# Editing a minibinder against the REDY-like protein HapK

Target, HapK: MAMMVLTRLIPPEKYEEWRATLAAFGGPRREEYTAARTRQGVTRQGVFVEHTSDGPMEIMVMEADDPGRALEMIATSEEPFDVEFRAYLLNTLGLDLSQPPAGPPPEQVLDWTAPARSHA

Starting binder: MSKRKLTLSEIRSLLKEFVREMRALLEAGKITESEFYREIASFAAKQFRNSEGPPWLFVLVLDDDDQ

Folding the sequences together gives this model.
Amino acid sequence: MAMMVLTRLIPPEKYEEWRATLAAFGGPRREEYTAARTRQGVTRQGVFVEHTSDGPMEIMVMEADDPGRALEMIATSEEPFDVEFRAYLLNTLGLDLSQPPAGPPPEQVLDWTAPARSHA
Amino acid sequence: MSKRKLTLSEIRSLLKEFVREMRALLEAGKITESEFYREIASFAAKQFRNSEGPPWLFVLVLDDDDQ
């Protein structure tokens, strides 16, 4: 019933790894991927790359009954595939899902007109 | 870009309207599911490029508000 659209630059040095990982999800690991997305309530997903002057950009379009719940499940599930998937997101894309607080609304992840503050 | 950048709310509204139009074409059999998702991805990428800020993460949730 609802759709989520996500865009993200792929680190250029990780692009080949990104392609290989998605190819595996669509091929030899397809059953694992399907089982995970079914548990998460995802009914359809498309993943695209657009090559830009800033590098390759991933565009992901997902339909689910509750995309916010699906993201929460991806971030917190103890299923072995989901644990591995979170590690992949961190190591390949630099995306750390353990940072979002438990139960935040899934709408705006970042106000990217605001400068990132140094907290390190 | 010297143009006024779009707010997240404006982009969400534009994309929501675009998805509604594309879904009508899909249900009428005028485009395929592949074309449906590809057009949405392309439109979203354009909106992302029209805004200022870091080109790294942009998440929108689009609800069908039929009640």

All structures and outcomes described here were predicted computationally, and none was measured in an experiment.

## Round 1: F48Y/D64E

With F48Y/D64E, predicted binding was essentially unchanged. In a shifted pose, position 48 on the binder's second helix traded target Met57 for Thr7. Binder loop residue 64 left target Met1 and lay near the like charge of target Glu63. The starting design remained the reference, the best design so far and the base for further edits.

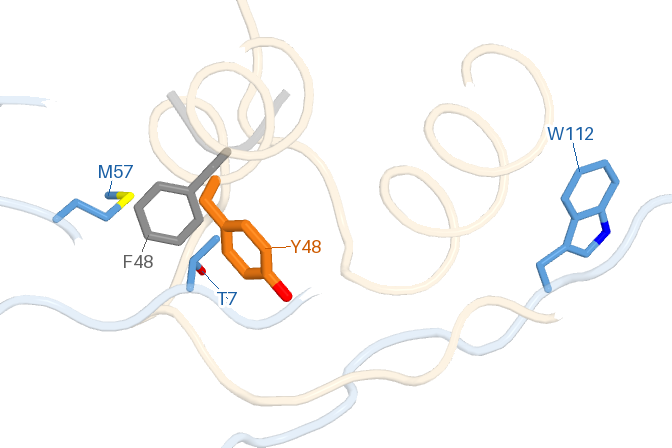
F48Y near target Thr7 and Met57, with the old side chain gray, the new one orange and target residues blue. Here and below, any dashes link polar atoms that lie close in one sampled model; the text counts only contacts that most of the models share.

## Round 2: A41I/R49T

A41I/R49T came out far behind in the prediction, and the binder could not be placed reliably. On its second helix, Ala41 had nestled against target Phe48 and Ile59, while Arg49 had only grazed target Glu50 and Thr52. Isoleucine may have been too bulky for the alanine's space, though neither edit was tried alone.

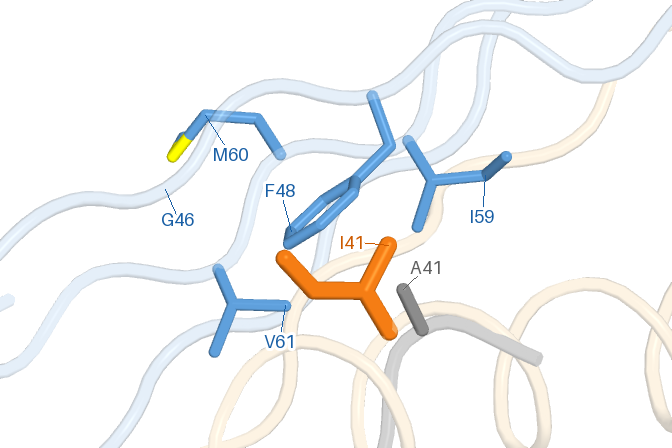
A41I laid onto the reference pose, near target Phe48, Ile59 and Val61.

## Round 3: S51T/V59T

The predicted effect of S51T/V59T was neutral, so the reference stayed. Binder helix position 51 had no stable target contact in either form. On the binder's strand, Val59 had rested against target Met4 and Leu6, whereas the more polar Thr59 made a backbone hydrogen bond with target Val5, perhaps an even trade.

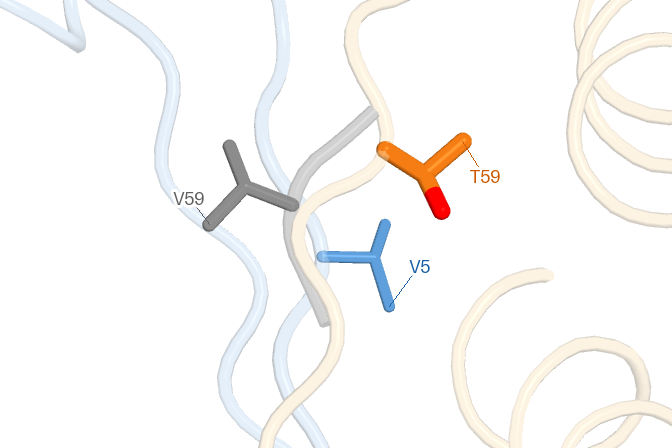
V59T beside target Val5, with the old binder laid onto the new pose.

## Round 4: A45V/L57A

A45V/L57A reduced predicted binding and left the pose uncertain. Binder Ala45, on the second helix, had touched target Ile59, and binder loop residue Leu57 had covered target Leu6. Crowding at the first site or lost hydrophobic surface at the second could explain the decline.

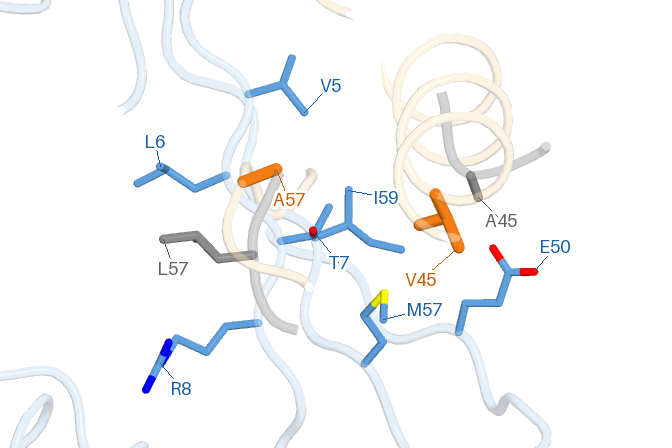
L57A and A45V with target Leu6, Met57 and Ile59.

## Round 5: F48I/E52I

F48I/E52I came out far ahead in the prediction and became the reference. Binder Ile48 kept the phenylalanine's contact with target Met57, while loop position 52 had no lasting target contact before or after.

The gains lay nearby: binder Ala45 reached target Met57, binder Pro54 met target Asp54, and binder Pro55 formed a backbone hydrogen bond with target Leu9. Binder Glu33 and Asp64 lost their packing against target Arg44 and Met1, respectively. A smaller hydrophobic residue at 48 may have let helix and loop settle closer, but removing the charge at 52 could also have mattered.

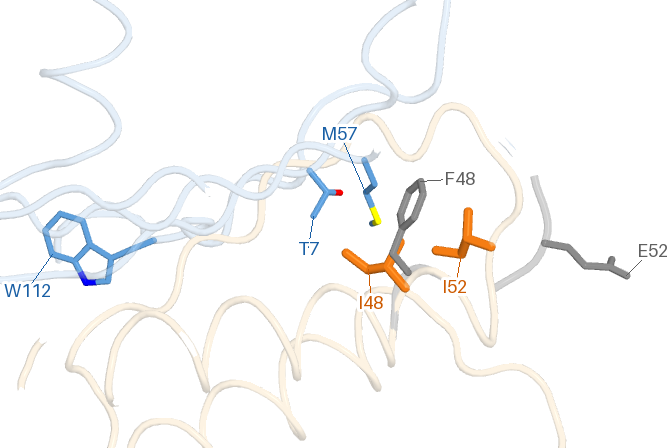
F48I and E52I with target Thr7, Met57 and Trp112.

## Round 6: R12Y/L62A

R12Y/L62A had a strongly negative predicted effect and gave no dependable pose. Arg12, on the binder's first helix, had held no stable target contact. Leu62, just past the binder's strand, had engaged target Met3 through both packing and a backbone hydrogen bond, making its truncation the likelier cause.

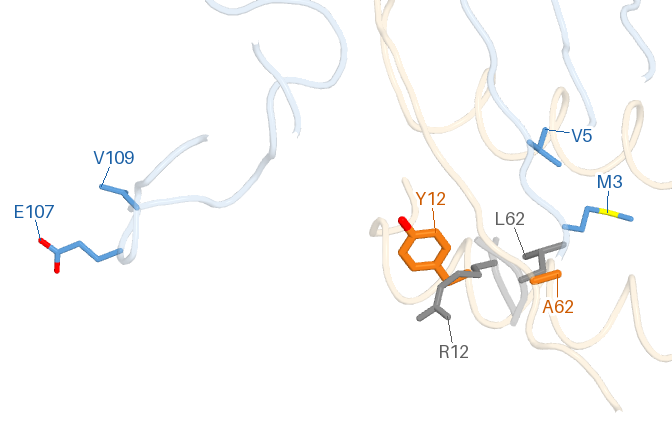
L62A and R12Y with target Met3, Val5, Glu107 and Val109.

## Round 7: L8F/L62Q

After L8F/L62Q, predicted binding was greatly reduced. Position 8, on the binder's first helix, stayed without a regular partner. Binder Gln62 lost the hold on target Met3 and merely brushed Met1 and Ala2. The binder moved, forfeiting the contacts gained in round 5 while making others along its strand, which suggested that Leu62 had served as an anchor.

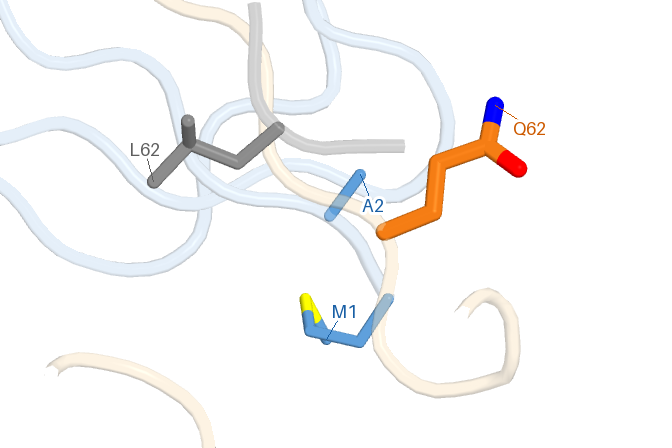
L62Q near target Met1 and Ala2, with the old binder laid onto the new pose.

## Round 8: A45I/V59I

A45I/V59I fell far behind in the prediction, with no trustworthy placement. Both edits enlarged binder side chains already at the interface: Ala45 against target Met57 and Ile59, and Val59 against target Met4 and Leu6. Together with round 4, this hinted at limited room around position 45.

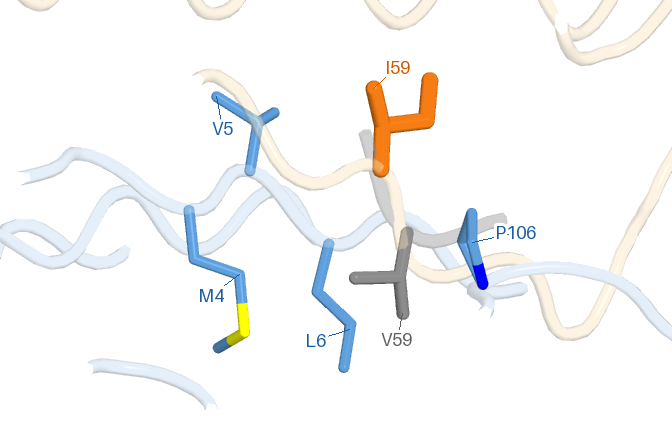
V59I near target Met4, Val5 and Leu6.

## Round 9: Y37N/A45Y

For Y37N/A45Y, the predicted effect was strongly negative and the pose unresolved. Tyr37, on the binder's second helix, had lain against target Arg44, Phe48, Val61 and Glu63, hydrogen bonding to the last. Asparagine probably could not span that patch, and a tyrosine at binder position 45 may have added crowding.

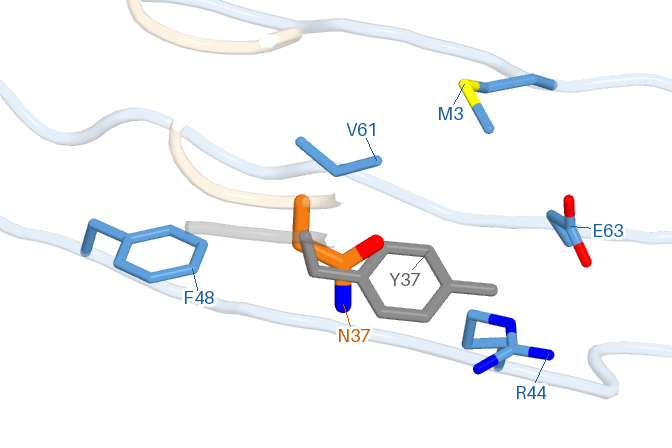
Y37N among target Arg44, Phe48, Val61 and Glu63.

## Round 10: L8K/I48R

L8K/I48R sharply reduced predicted binding. Binder Lys8 found no steady partner. Binder Arg48 retained target Met57 and reached Thr7, but the binder's Ala45 and Arg49 lost Met57, and its Pro54 left target Asp54. A long, charged side chain may have disturbed the packing around the methionine.

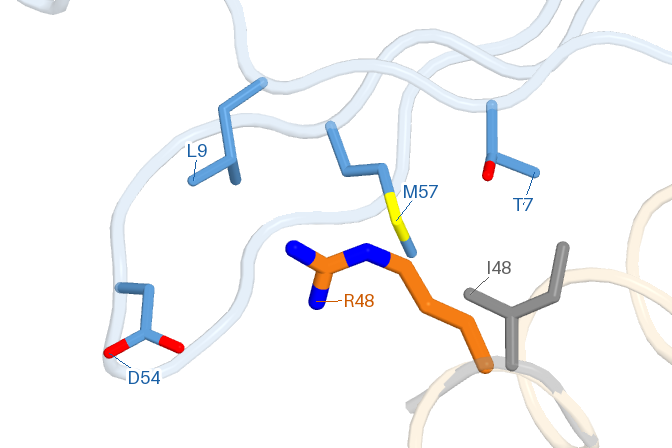
I48R near target Thr7, Asp54 and Met57.

## Round 11: P55G/W56I

P55G/W56I, in the loop before the binder's strand, landed far behind in the prediction. Pro55 had bonded to the backbone of target Leu9. Trp56 had made backbone hydrogen bonds with target Thr7 and Arg8 while contacting Arg8, Leu9, Thr52, Asp54 and Met57. Both replacements only skimmed the target, suggesting that the loop needed proline's rigidity, tryptophan's broad ring, or both.

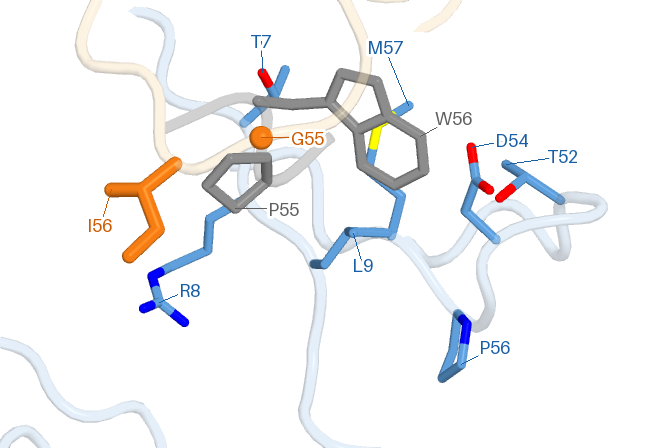
W56I and P55G with target Thr7, Arg8, Leu9 and Met57.

## Round 12: R12Q/L62S

With R12Q/L62S, predicted binding was much reduced. Binder position 12 still had no consistent contact, and the small, polar Ser62 let go of target Met3. The pose shifted and contacts with target Met57 and Asp54 were lost, again consistent with an anchoring role for leucine.

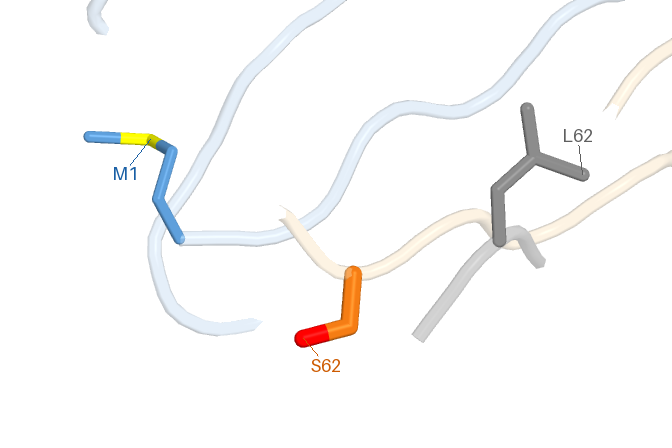
L62S near target Met1, with the old binder laid onto the new pose.

## Round 13: L8Q/I48S

The predicted effect of L8Q/I48S was negative. Binder Gln8 made no stable contact, while Ser48 kept target Met57 and hydrogen bonded to target Thr7. In a shifted pose, binder Leu57 also bonded to Thr7, but binder Arg38 lost target Phe48, and binder Ala45 and Arg49 lost Met57. The new polar contacts apparently did not repay the lost packing.

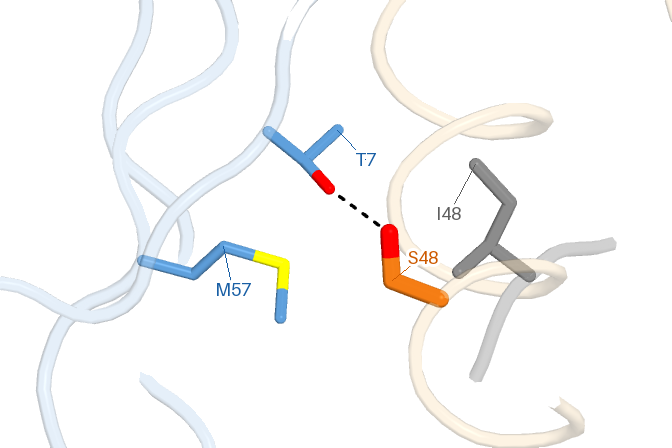
I48S beside target Thr7 and Met57.

## Round 14: L15F/L62V

L15F/L62V finished far behind in the prediction. On the binder's first helix, Phe15 kept target Val5 and added Met3. Binder Val62 preserved the backbone bond to Met3 but lost the packing, and binder Ala45 and Ile48 came away from target Met57. Valine may have been too short, or the new ring may have displaced the helices.

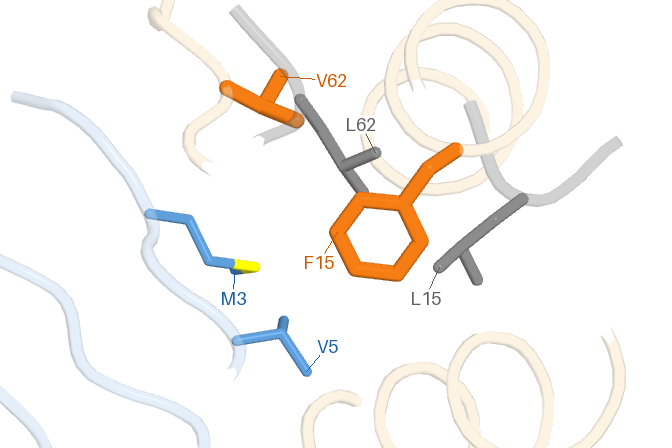
L62V and L15F around target Met3 and Val5.

## Round 15: R49F/P54S

R49F/P54S greatly reduced predicted binding, and no reliable pose emerged. In the reference, binder Arg49 formed a salt bridge with target Glu50 and lay along Thr52 and Met57, while binder Pro54 touched target Asp54. Phenylalanine could not supply that charge, and serine may have loosened the loop.

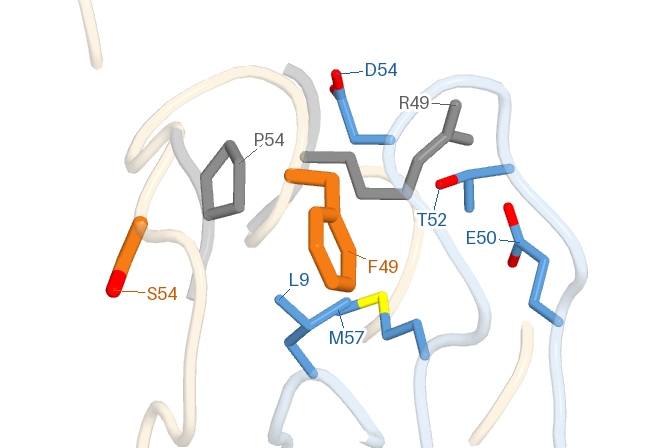
R49F and P54S laid onto the reference pose, near target Glu50, Thr52, Asp54 and Met57.

## Round 16: W56P/L62D

W56P/L62D had a large negative effect in the prediction. Binder Pro56 scarcely reached target Thr7, Asp62 held no steady contact, and the pose moved. Proline lacks both tryptophan's aromatic surface and a backbone hydrogen bond donor, and aspartate is a poor partner for methionine, so the strand probably lost support at both ends.

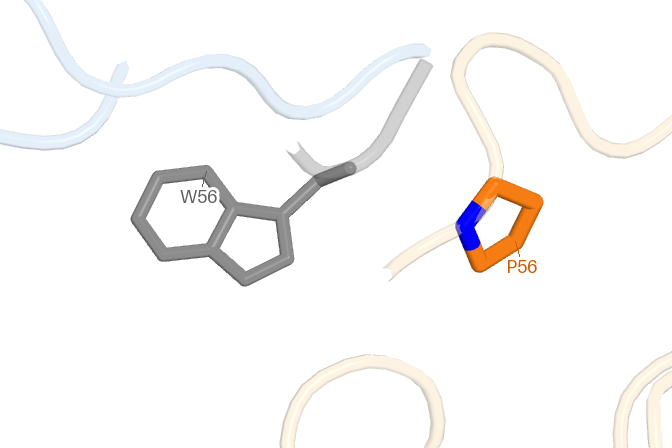
W56P, with the old binder laid onto the new pose and no target residue close enough to draw.

## Round 17: S9A/V59F

With S9A/V59F, predicted binding was improved, and this design became the reference. Position 9, on the binder's first helix, had no stable target contact in either form. Binder Phe59 kept target Met4 and Leu6 and extended to Leu71. Wider coverage of this hydrophobic patch plausibly explained the gain, although a contribution from helix-favoring alanine could not be excluded.

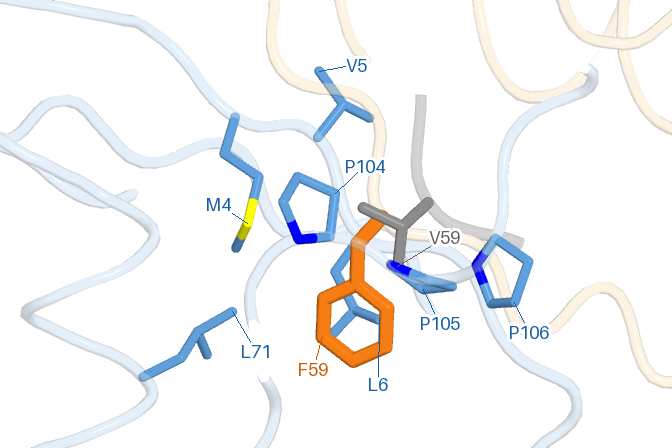
V59F among target Met4, Leu6 and Leu71.

## Round 18: R49Q/P55G

R49Q/P55G came out far behind in the prediction, without a credible pose, and was not kept. Neutral glutamine could not reproduce the salt bridge from binder Arg49 to target Glu50. Glycine may also have slackened the loop where binder Pro55 had bonded to target Leu9.

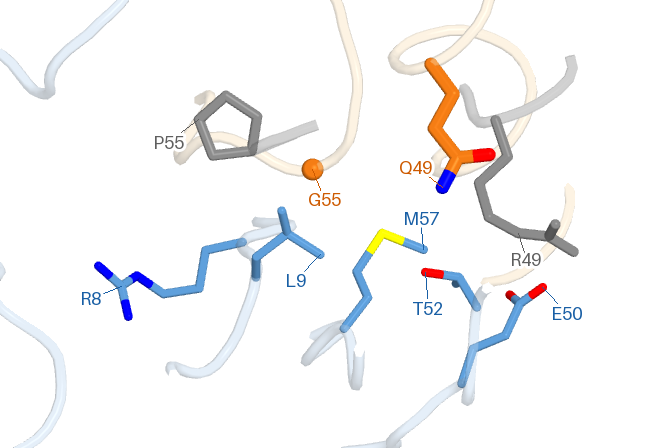
R49Q and P55G with target Leu9, Glu50, Thr52 and Met57.

## The resulting design and what HapK wants from a binder

The best design carried S9A/F48I/E52I/V59F from rounds 5 and 17. It came out far ahead of the start in the prediction, with a confidently modelled interface.

Final binder: MSKRKLTLAEIRSLLKEFVREMRALLEAGKITESEFYREIASFAAKQIRNSIGPPWLFFLVLDDDDQ

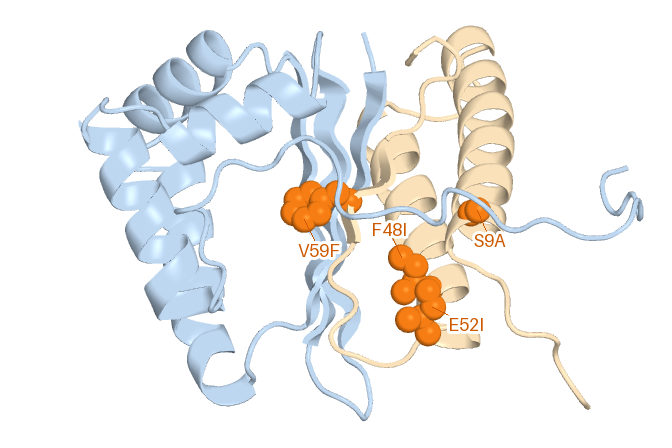
The final complex, with the target pale blue, the binder pale orange and the side chains changed by S9A/F48I/E52I/V59F as orange spheres.

The predictions favored a binder strand whose Phe58 and Leu60 paired with the backbone of target Thr7 and Val5, supported at both ends. Binder Pro55 and the broad Trp56 held the region around target Arg8 and Leu9, and binder Leu62 held target Met3. Between them, an aromatic residue at binder position 59 suited target Met4, Leu6 and Leu71.

On the binder's second helix, they favored Tyr37 against target Phe48 and Glu63, small alanines at 41 and 45 over target Ile59, a compact hydrophobic residue at 48 beside target Met57, and a positive Arg49 opposite target Glu50. Salt bridges from binder Arg23 and Glu33 to target Glu63 and Arg44 persisted but were never probed.

Because edits came in pairs, these preferences remained inferences. The predictions disfavored designs that enlarged binder position 41 or 45, shrank Tyr37, put arginine or serine at 48, removed the charge at 49, or replaced Pro54, Pro55, Trp56 or Leu62.